Biochemist: The target is an NTF2 fold domain-containing protein from Mucilaginibacter, with this sequence: MPANEVKAYVTAGLNGQKQYPRKYPVSPIKITDEKSFVKAAEAALFPVYGEKKIKAERPYTVGNADCYWLMTGHLWSDLGGVFYIMINAKTGQVIYLTHGK

The starting binder is a nanobody, numbered sequentially along its chain: DVQLVESGGGLVQAGGSLRLSCAASGFTSPTLQSYWGRQAPGKGREWVSGISFNSRVIAYASSVKGRFTISRDNAKNTLYLQMNNLKPEDTALYYCVKLVLEFNPDTGEYELVLYWGQGTQVTVSS

The two are predicted to dock like this:
Amino acid sequence: MPANEVKAYVTAGLNGQKQYPRKYPVSPIKITDEKSFVKAAEAALFPVYGEKKIKAERPYTVGNADCYWLMTGHLWSDLGGVFYIMINAKTGQVIYLTHGK
Amino acid sequence: DVQLVESGGGLVQAGGSLRLSCAASGFTSPTLQSYWGRQAPGKGREWVSGISFNSRVIAYASSVKGRFTISRDNAKNTLYLQMNNLKPEDTALYYCVKLVLEFNPDTGEYELVLYWGQGTQVTVSS
Repeated sequence: MPANEVKAYVTAGLNGQKQYPRKYPVSPIKITDEKSFVKAAEAALFPVYGEKKIKAERPYTVGNADCYWLMTGHLWSDLGGVFYIMINAKTGQVIYLTHGK
Repeated sequence: DVQLVESGGGLVQAGGSLRLSCAASGFTSPTLQSYWGRQAPGKGREWVSGISFNSRVIAYASSVKGRFTISRDNAKNTLYLQMNNLKPEDTALYYCVKLVLEFNPDTGEYELVLYWGQGTQVTVSS
């Protein structure tokens, strides 16, 4: 099996933050597993994009590499886009947060 | 340049099987999700089946569930659709789509971008 694609997503998010630093919140929710990460990710996404919109993009896809966790929504059509978020679990820092159009 | 090239379509009798392939090349940015869509003559596009970047989330349209199987081979950068128990209603142009996270240097933002292949024709005779 080739290397985990999660590392490619982590690299993309870190490169974006390095090249164009952005102020993202720090999660108050301690991330120790997938369940706690999903809770933290939703808490960061809901105020920005709306709870109804984000939940409509379920089922979520979750990935983890090292201390980095990422989540994206499921694209049900070629319209509307999906969310993408990455969080550093050691610090709680949201590294990158976006939604397609 | 990025390319998606579908193959494996053709003419098959009802009840038959086909395996579609979608070979990806030139992608330097990570793929978030891949899916198969289809378009029958005179109809709109229909989402058929999708697979997440780590293969943990797999979904099917109700019209194909239990008959079609999506898979991929990361070593070959290839997405597959195994189609069993084909029906005349499955006749369509089948195309693969990749959802990619791409950096836009003009805006300094990552954007979610869709790439499409040209499609492969599947014709199911009664």

How does it sit?

Structural biologist: Every structure and binding outcome here is computed, not measured. CDR1 meets the target's helical Tyr9 and its loop around Leu75, while CDR2 and the framework cover target Trp76 and Asp78. CDR3 stretches from target Val82 and Tyr84 to Tyr20 and Arg22. This design is our reference until a variant outranks it.

Biochemist: Take Leu99Gly + Pro105Ile in CDR3. Leu99 rests on target Leu75, and Pro105's backbone hydrogen-bonds to target Tyr20.

Structural biologist: The variant ranks lower, with no reliable binding mode. Glycine may leave a gap and loosen the loop, but the two effects cannot be separated.

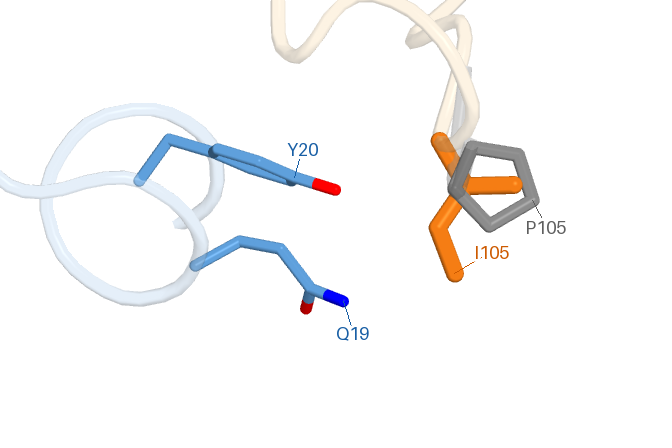
Pro105Ile beside target Gln19 and Tyr20, with the old side chain gray, the new one orange and target residues blue. Throughout, dashed lines are the polar contacts of just the one model drawn; a bond that most other predictions lack is treated as absent in the text.

Biochemist: What about Gln33Glu? This CDR1 glutamine touches target Leu75 and hydrogen-bonds to its backbone.

Structural biologist: Predicted affinity is lower, and the placement becomes uncertain. Glutamate is similar in shape but charged and unable to donate a hydrogen bond, so the neutral amide probably matters.

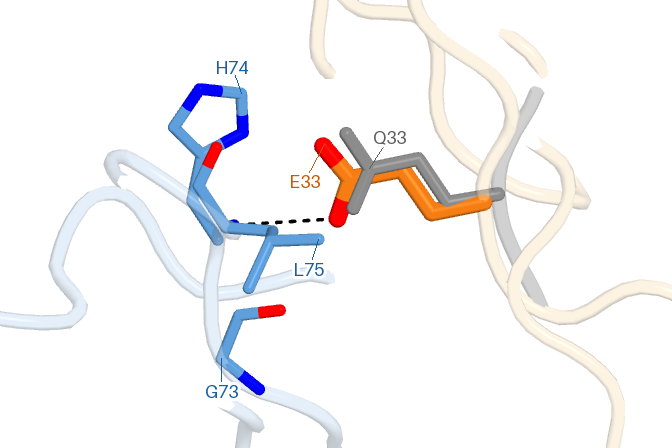
Gln33Glu with target Gly73, His74 and Leu75.

Biochemist: And Gly108Ile, where the CDR3 backbone bonds to target Arg22?

Structural biologist: The ranking hardly moves. Isoleucine leans on target Tyr20 instead, perhaps offsetting the lost bond.

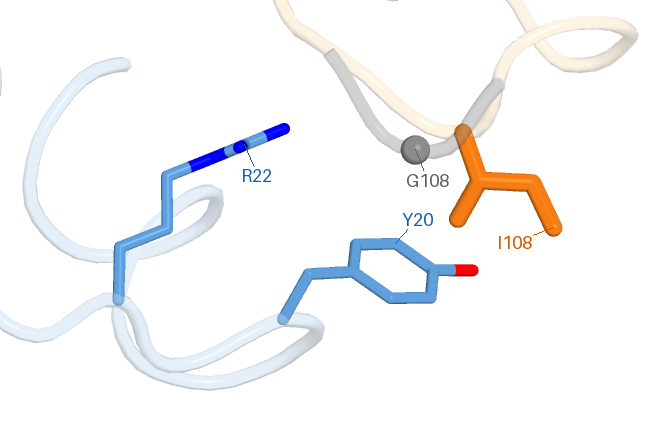
Gly108Ile with target Tyr20 and Arg22.

Biochemist: Thr31Val + Phe53Leu? Thr31's backbone bonds to target Tyr9, and Phe53 in CDR2 lies against target Glu5, Tyr9 and Thr61.

Structural biologist: Predicted affinity is about the same. Val31 only grazes Tyr9, but the binder's Pro30 picks up a backbone bond to it. Leu53 finds target Met1, so a smaller hydrophobic residue seems tolerable.

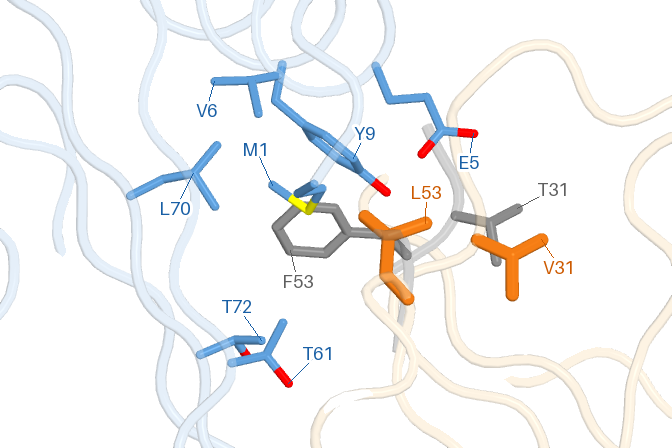
Phe53Leu + Thr31Val with target Met1, Glu5, Tyr9 and Thr61.

Biochemist: Gly108Ala + Tyr110Arg? Gly108 bonds to target Arg22, while Tyr110 touches target Ala12, Gly16 and Tyr96, hydrogen-bonding to Ala12 and Tyr96.

Structural biologist: It ranks level with the reference. Ala108 just brushes Arg22. Arg110 keeps Gly16 and Tyr96 and makes a backbone bond to target Thr98; its long aliphatic stem may partly replace the ring.

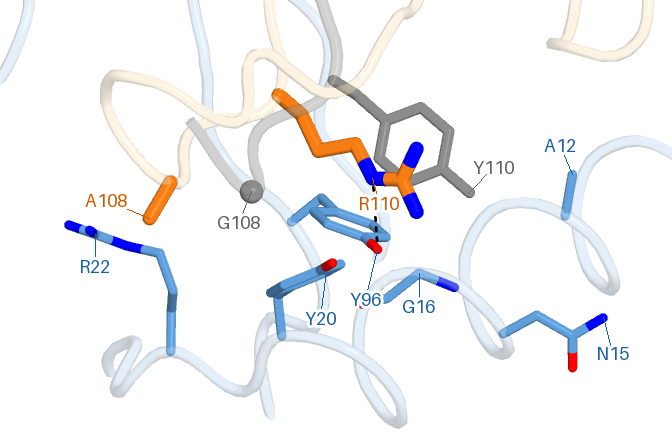
Tyr110Arg + Gly108Ala with target Ala12, Gly16, Arg22 and Tyr96.

Biochemist: Pro105Arg + Gly108Ser changes both residues whose backbones bond to target Tyr20 and Arg22.

Structural biologist: Predicted affinity is essentially unchanged. Arg105 has no lasting partner and Ser108 only skims Tyr20, suggesting those bonds at the loop tip contribute little.

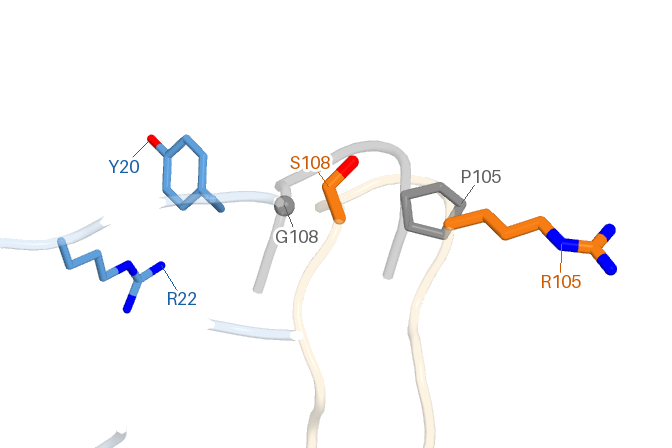
Gly108Ser + Pro105Arg with target Tyr20 and Arg22.

Biochemist: How does Thr31Trp + Gln33Val fare? The old residues bond to target Tyr9 and Leu75, respectively.

Structural biologist: It ranks lower and has no dependable pose. Valine cannot make glutamine's hydrogen bond, though the bulky tryptophan could also be responsible.

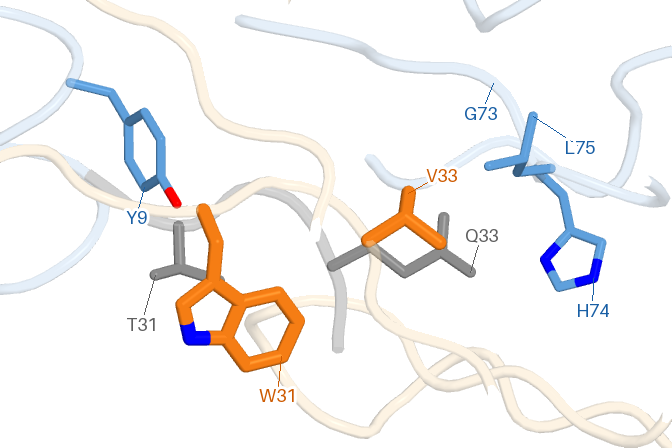
Gln33Val + Thr31Trp with target Tyr9, His74 and Leu75.

Biochemist: Leu99Gly + Leu101Asn? These leucines contact target Leu75 and Tyr84.

Structural biologist: Lower predicted affinity, with the binder's position unresolved. Removing two hydrophobic side chains plausibly leaves those nonpolar surfaces poorly covered.

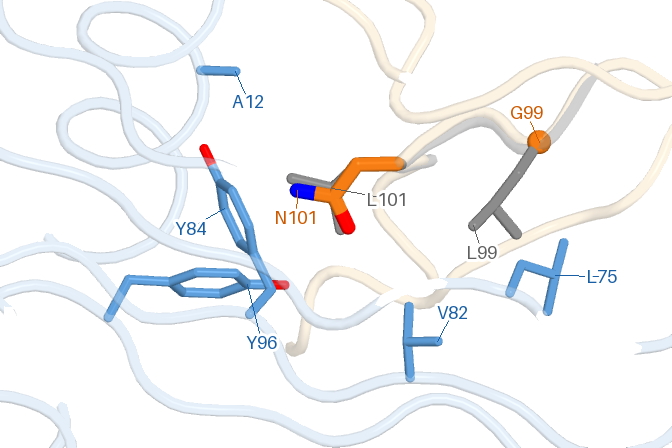
Leu101Asn + Leu99Gly with target Leu75, Val82 and Tyr84.

Biochemist: Pro30Phe + Leu32Val, in CDR1? Both old residues touch target Tyr9; Pro30 also meets target Ala8, and Leu32's backbone bonds to Tyr9.

Structural biologist: This variant ranks higher and becomes the reference. Phe30 offers a larger surface to Ala8 and Tyr9, while Val32 keeps its Tyr9 contacts and adds target Thr72. Better packing around the helix is a reasonable explanation, though neither substitution is isolated.

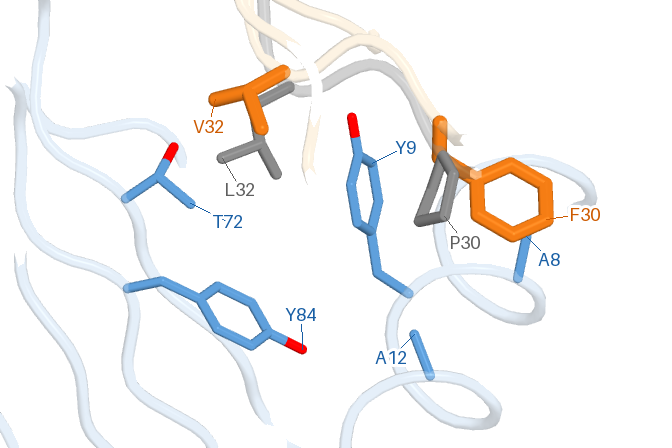
Pro30Phe + Leu32Val with target Ala8, Tyr9 and Thr72.

Biochemist: Phe53Trp? The phenylalanine now contacts target Glu5, Val6, Tyr9, Thr61 and Leu70.

Structural biologist: Predicted affinity is higher, so this is carried forward too. Tryptophan trades Leu70 for target Gly63 and keeps the rest. Its broader ring probably fills the space between helix and strand more fully.

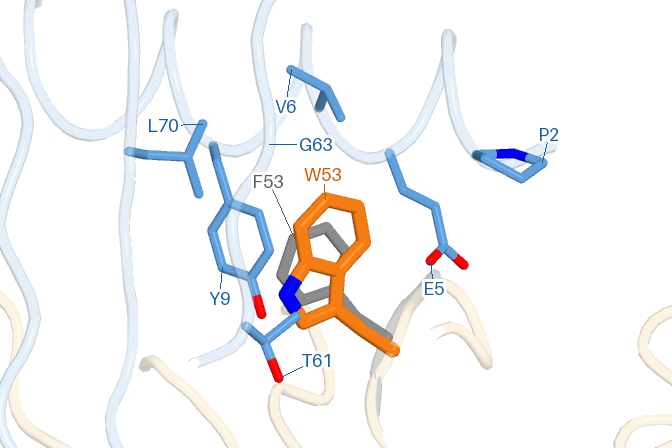
Phe53Trp with target Glu5, Val6, Tyr9, Thr61, Gly63 and Leu70.

Biochemist: Then Trp53Gln + Pro105Asp? Trp53 spans that patch, while Pro105 now scarcely reaches target Tyr20.

Structural biologist: It ranks far lower, and no convincing complex emerges. Since position 105 tolerated arginine, I suspect the loss of hydrophobic bulk at 53, but aspartate's charge may contribute.

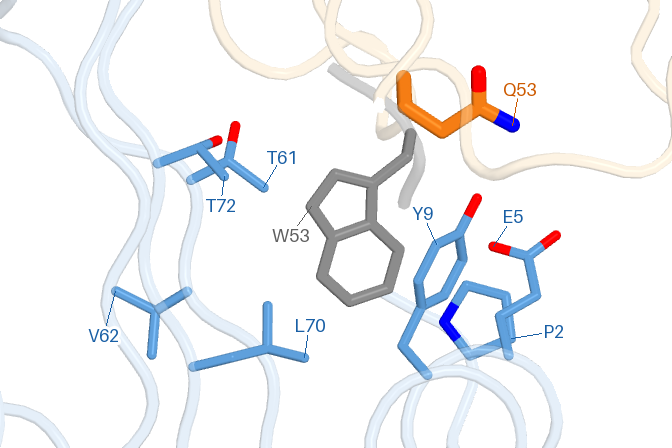
Trp53Gln with target Glu5, Tyr9 and Thr61.

Biochemist: Thr31Met + Leu112Tyr? Thr31's backbone bonds to target Tyr9, and Leu112 in CDR3 sits on target Val82 and Gly100.

Structural biologist: Predicted affinity is lower. Tyr112 touches target Val82 and Tyr84 and bonds to the backbone of target Phe83. However, Met31 hardly reaches Tyr9, and the binder's Val32 and Trp53 stop packing against it. The added bulk may disturb the fit there.

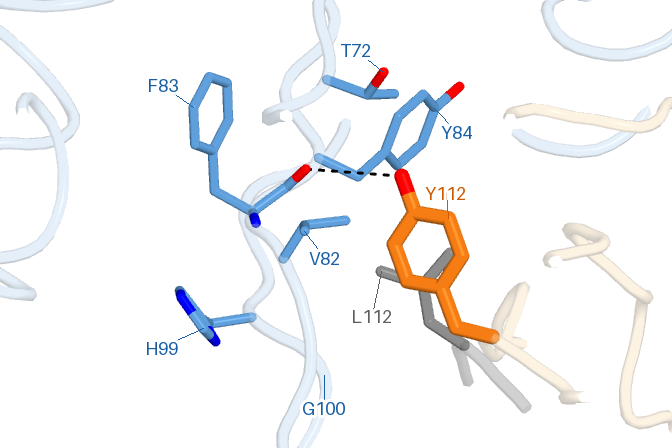
Leu112Tyr with target Val82, Phe83, Tyr84 and Gly100.

Biochemist: Tyr110Phe + Leu112Thr? Tyr110 touches and bonds to target Ala12 and Tyr96, and Leu112 still sits on target Val82 and Gly100.

Structural biologist: Predicted affinity is much higher, making this the reference. The pose shifts, and Phe110 nestles among target Tyr9, Ala12, Gly13, Tyr84 and Tyr96, keeping its backbone bond to Tyr96. Thr112 hydrogen-bonds to the backbones of Val82 and Gly100, and the binder's Phe30 gains target Met1 and Pro2. Shedding the hydroxyl may let the ring enter a nonpolar pocket while threonine satisfies exposed backbone, but the credit belongs to the pair.

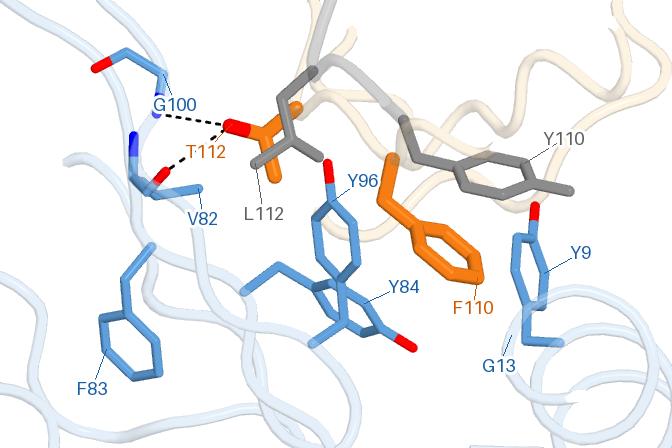
Tyr110Phe + Leu112Thr with target Tyr9, Gly13, Val82, Tyr84, Tyr96 and Gly100.

Biochemist: Gln33Phe? The glutamine now lies against target His74 and Leu75, still bonding to the latter's backbone.

Structural biologist: The variant ranks far lower, without a trustworthy pose. Like glutamate and valine, phenylalanine has no side-chain donor, which may be the common problem.

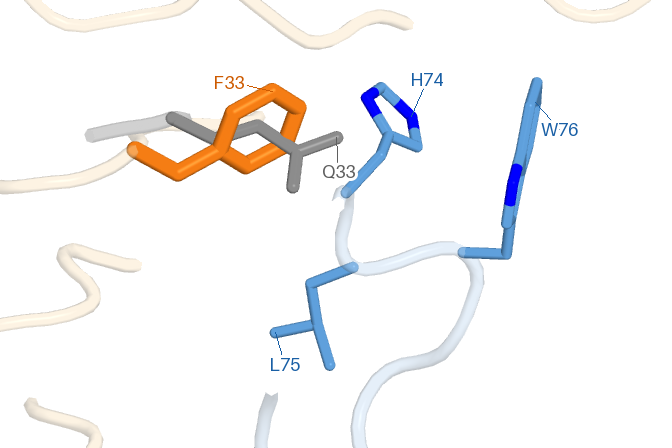
Gln33Phe with target His74, Leu75 and Trp76.

Biochemist: Ala59Val + Leu101Asn? Ala59 touches target Trp76. Leu101 contacts target Tyr9 and Tyr84, with a backbone bond to Tyr9.

Structural biologist: Much lower predicted affinity. Val59 adds target His74, but Asn101 loses Tyr84 and the bond. A polar amide probably suits those rings poorly, although crowding by valine remains possible.

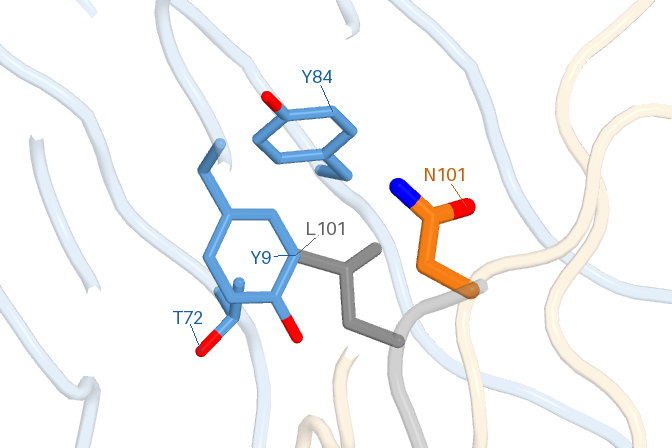
Leu101Asn with target Tyr9, Thr72 and Tyr84.

Biochemist: Ser52Gly, in CDR2? The serine only grazes target His74.

Structural biologist: It ranks about the same, so we keep serine. Glycine makes no persistent contact, and there was apparently little to lose.

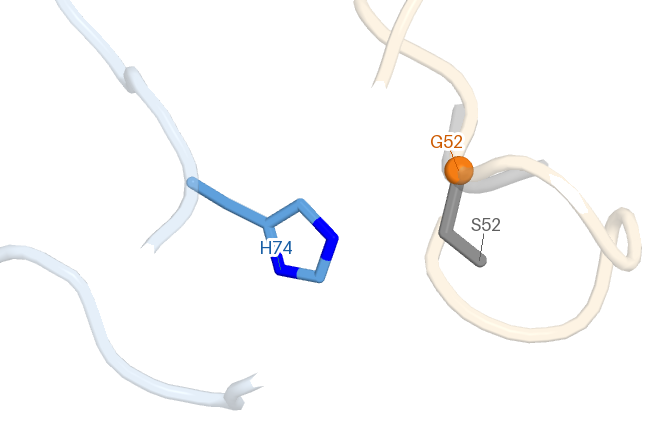
Ser52Gly with target His74.

Biochemist: Gly50Thr + Glu109Asp? Gly50 is in slight contact with target Trp76, and Glu109 with target Arg22 and Tyr96.

Structural biologist: This one ranks far lower. Asp109 stays peripheral, while Thr50 bonds to target His74. The binder's Tyr35 and Trp47 lose their hydrogen bonds to target Asp78 and Leu75, so a side chain at 50 may displace that loop, though it is not tested alone.

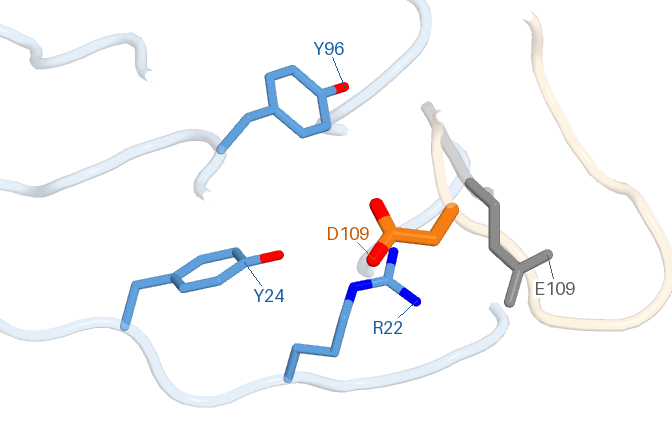
Glu109Asp with target Arg22, Tyr24 and Tyr96.

Biochemist: Thr112Asp? The threonine bonds to the backbones of target Val82 and Gly100, and also rests against Val82.

Structural biologist: Predicted affinity is far lower. Aspartate retains only the Val82 bond, though it touches Gly100. The pose shifts, and the binder's Phe30 loses target Pro2 and its bond to target Tyr9. A carboxylate is costly to bury and cannot donate as a hydroxyl does, which may explain it.

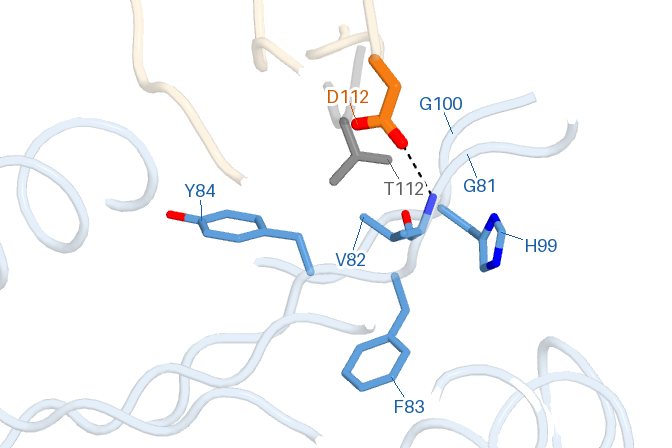
Thr112Asp with target Val82, Phe83 and Gly100.

Biochemist: Thr107Met + Phe110Trp? Thr107's backbone bonds to target Arg22, and Phe110 occupies the pocket by target Tyr9 and Tyr84.

Structural biologist: It ranks far lower. Met107 loses the bond, and in a shifted pose Trp110 leaves Tyr9, Gly13 and Tyr84 to sit on target Ala12, Gly16 and Tyr96, much as the original tyrosine did. The indole may be too large for the pocket, though methionine could share the blame.

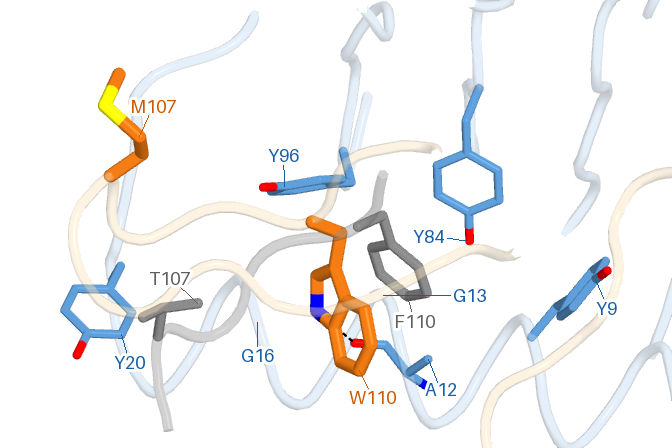
Phe110Trp + Thr107Met with target Tyr9, Ala12, Gly13, Gly16, Tyr84 and Tyr96.

Biochemist: Which design is best overall?

Structural biologist: Pro30Phe + Leu32Val + Phe53Trp + Tyr110Phe + Leu112Thr ranks far higher than the start, with a confidently predicted interface. Its sequence is: DVQLVESGGGLVQAGGSLRLSCAASGFTSFTVQSYWGRQAPGKGREWVSGISWNSRVIAYASSVKGRFTISRDNAKNTLYLQMNNLKPEDTALYYCVKLVLEFNPDTGEFETVLYWGQGTQVTVSS

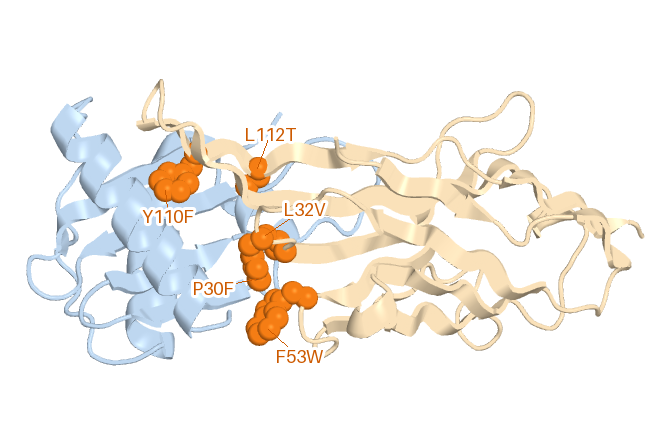
The final complex, with the target pale blue, the binder pale orange and side chains that differ from the start as orange spheres.

Biochemist: So what does this target want from a binder?

Structural biologist: The predictions favor hydrophobic cover around target Tyr9 and Tyr84, from the binder's Phe30, Leu101 and Phe110, with Val32 on target Thr72 and a broad ring at 53 against target Met1, Pro2 and Thr61. They also favor neutral hydrogen-bonding side chains facing target backbone: Gln33 at Leu75, and Thr112 at Val82 and Gly100. The binder's Tyr35 and Trp47 hold the target loop from Leu75 to Asp78, while binder positions 52 and 108 look permissive.

They disfavor replacing Gln33 or putting aspartate at 112. On the weaker evidence of paired substitutions, also avoid glycine at 99, polar residues at 53 or 101, and extra bulk at 50, 110 or 112.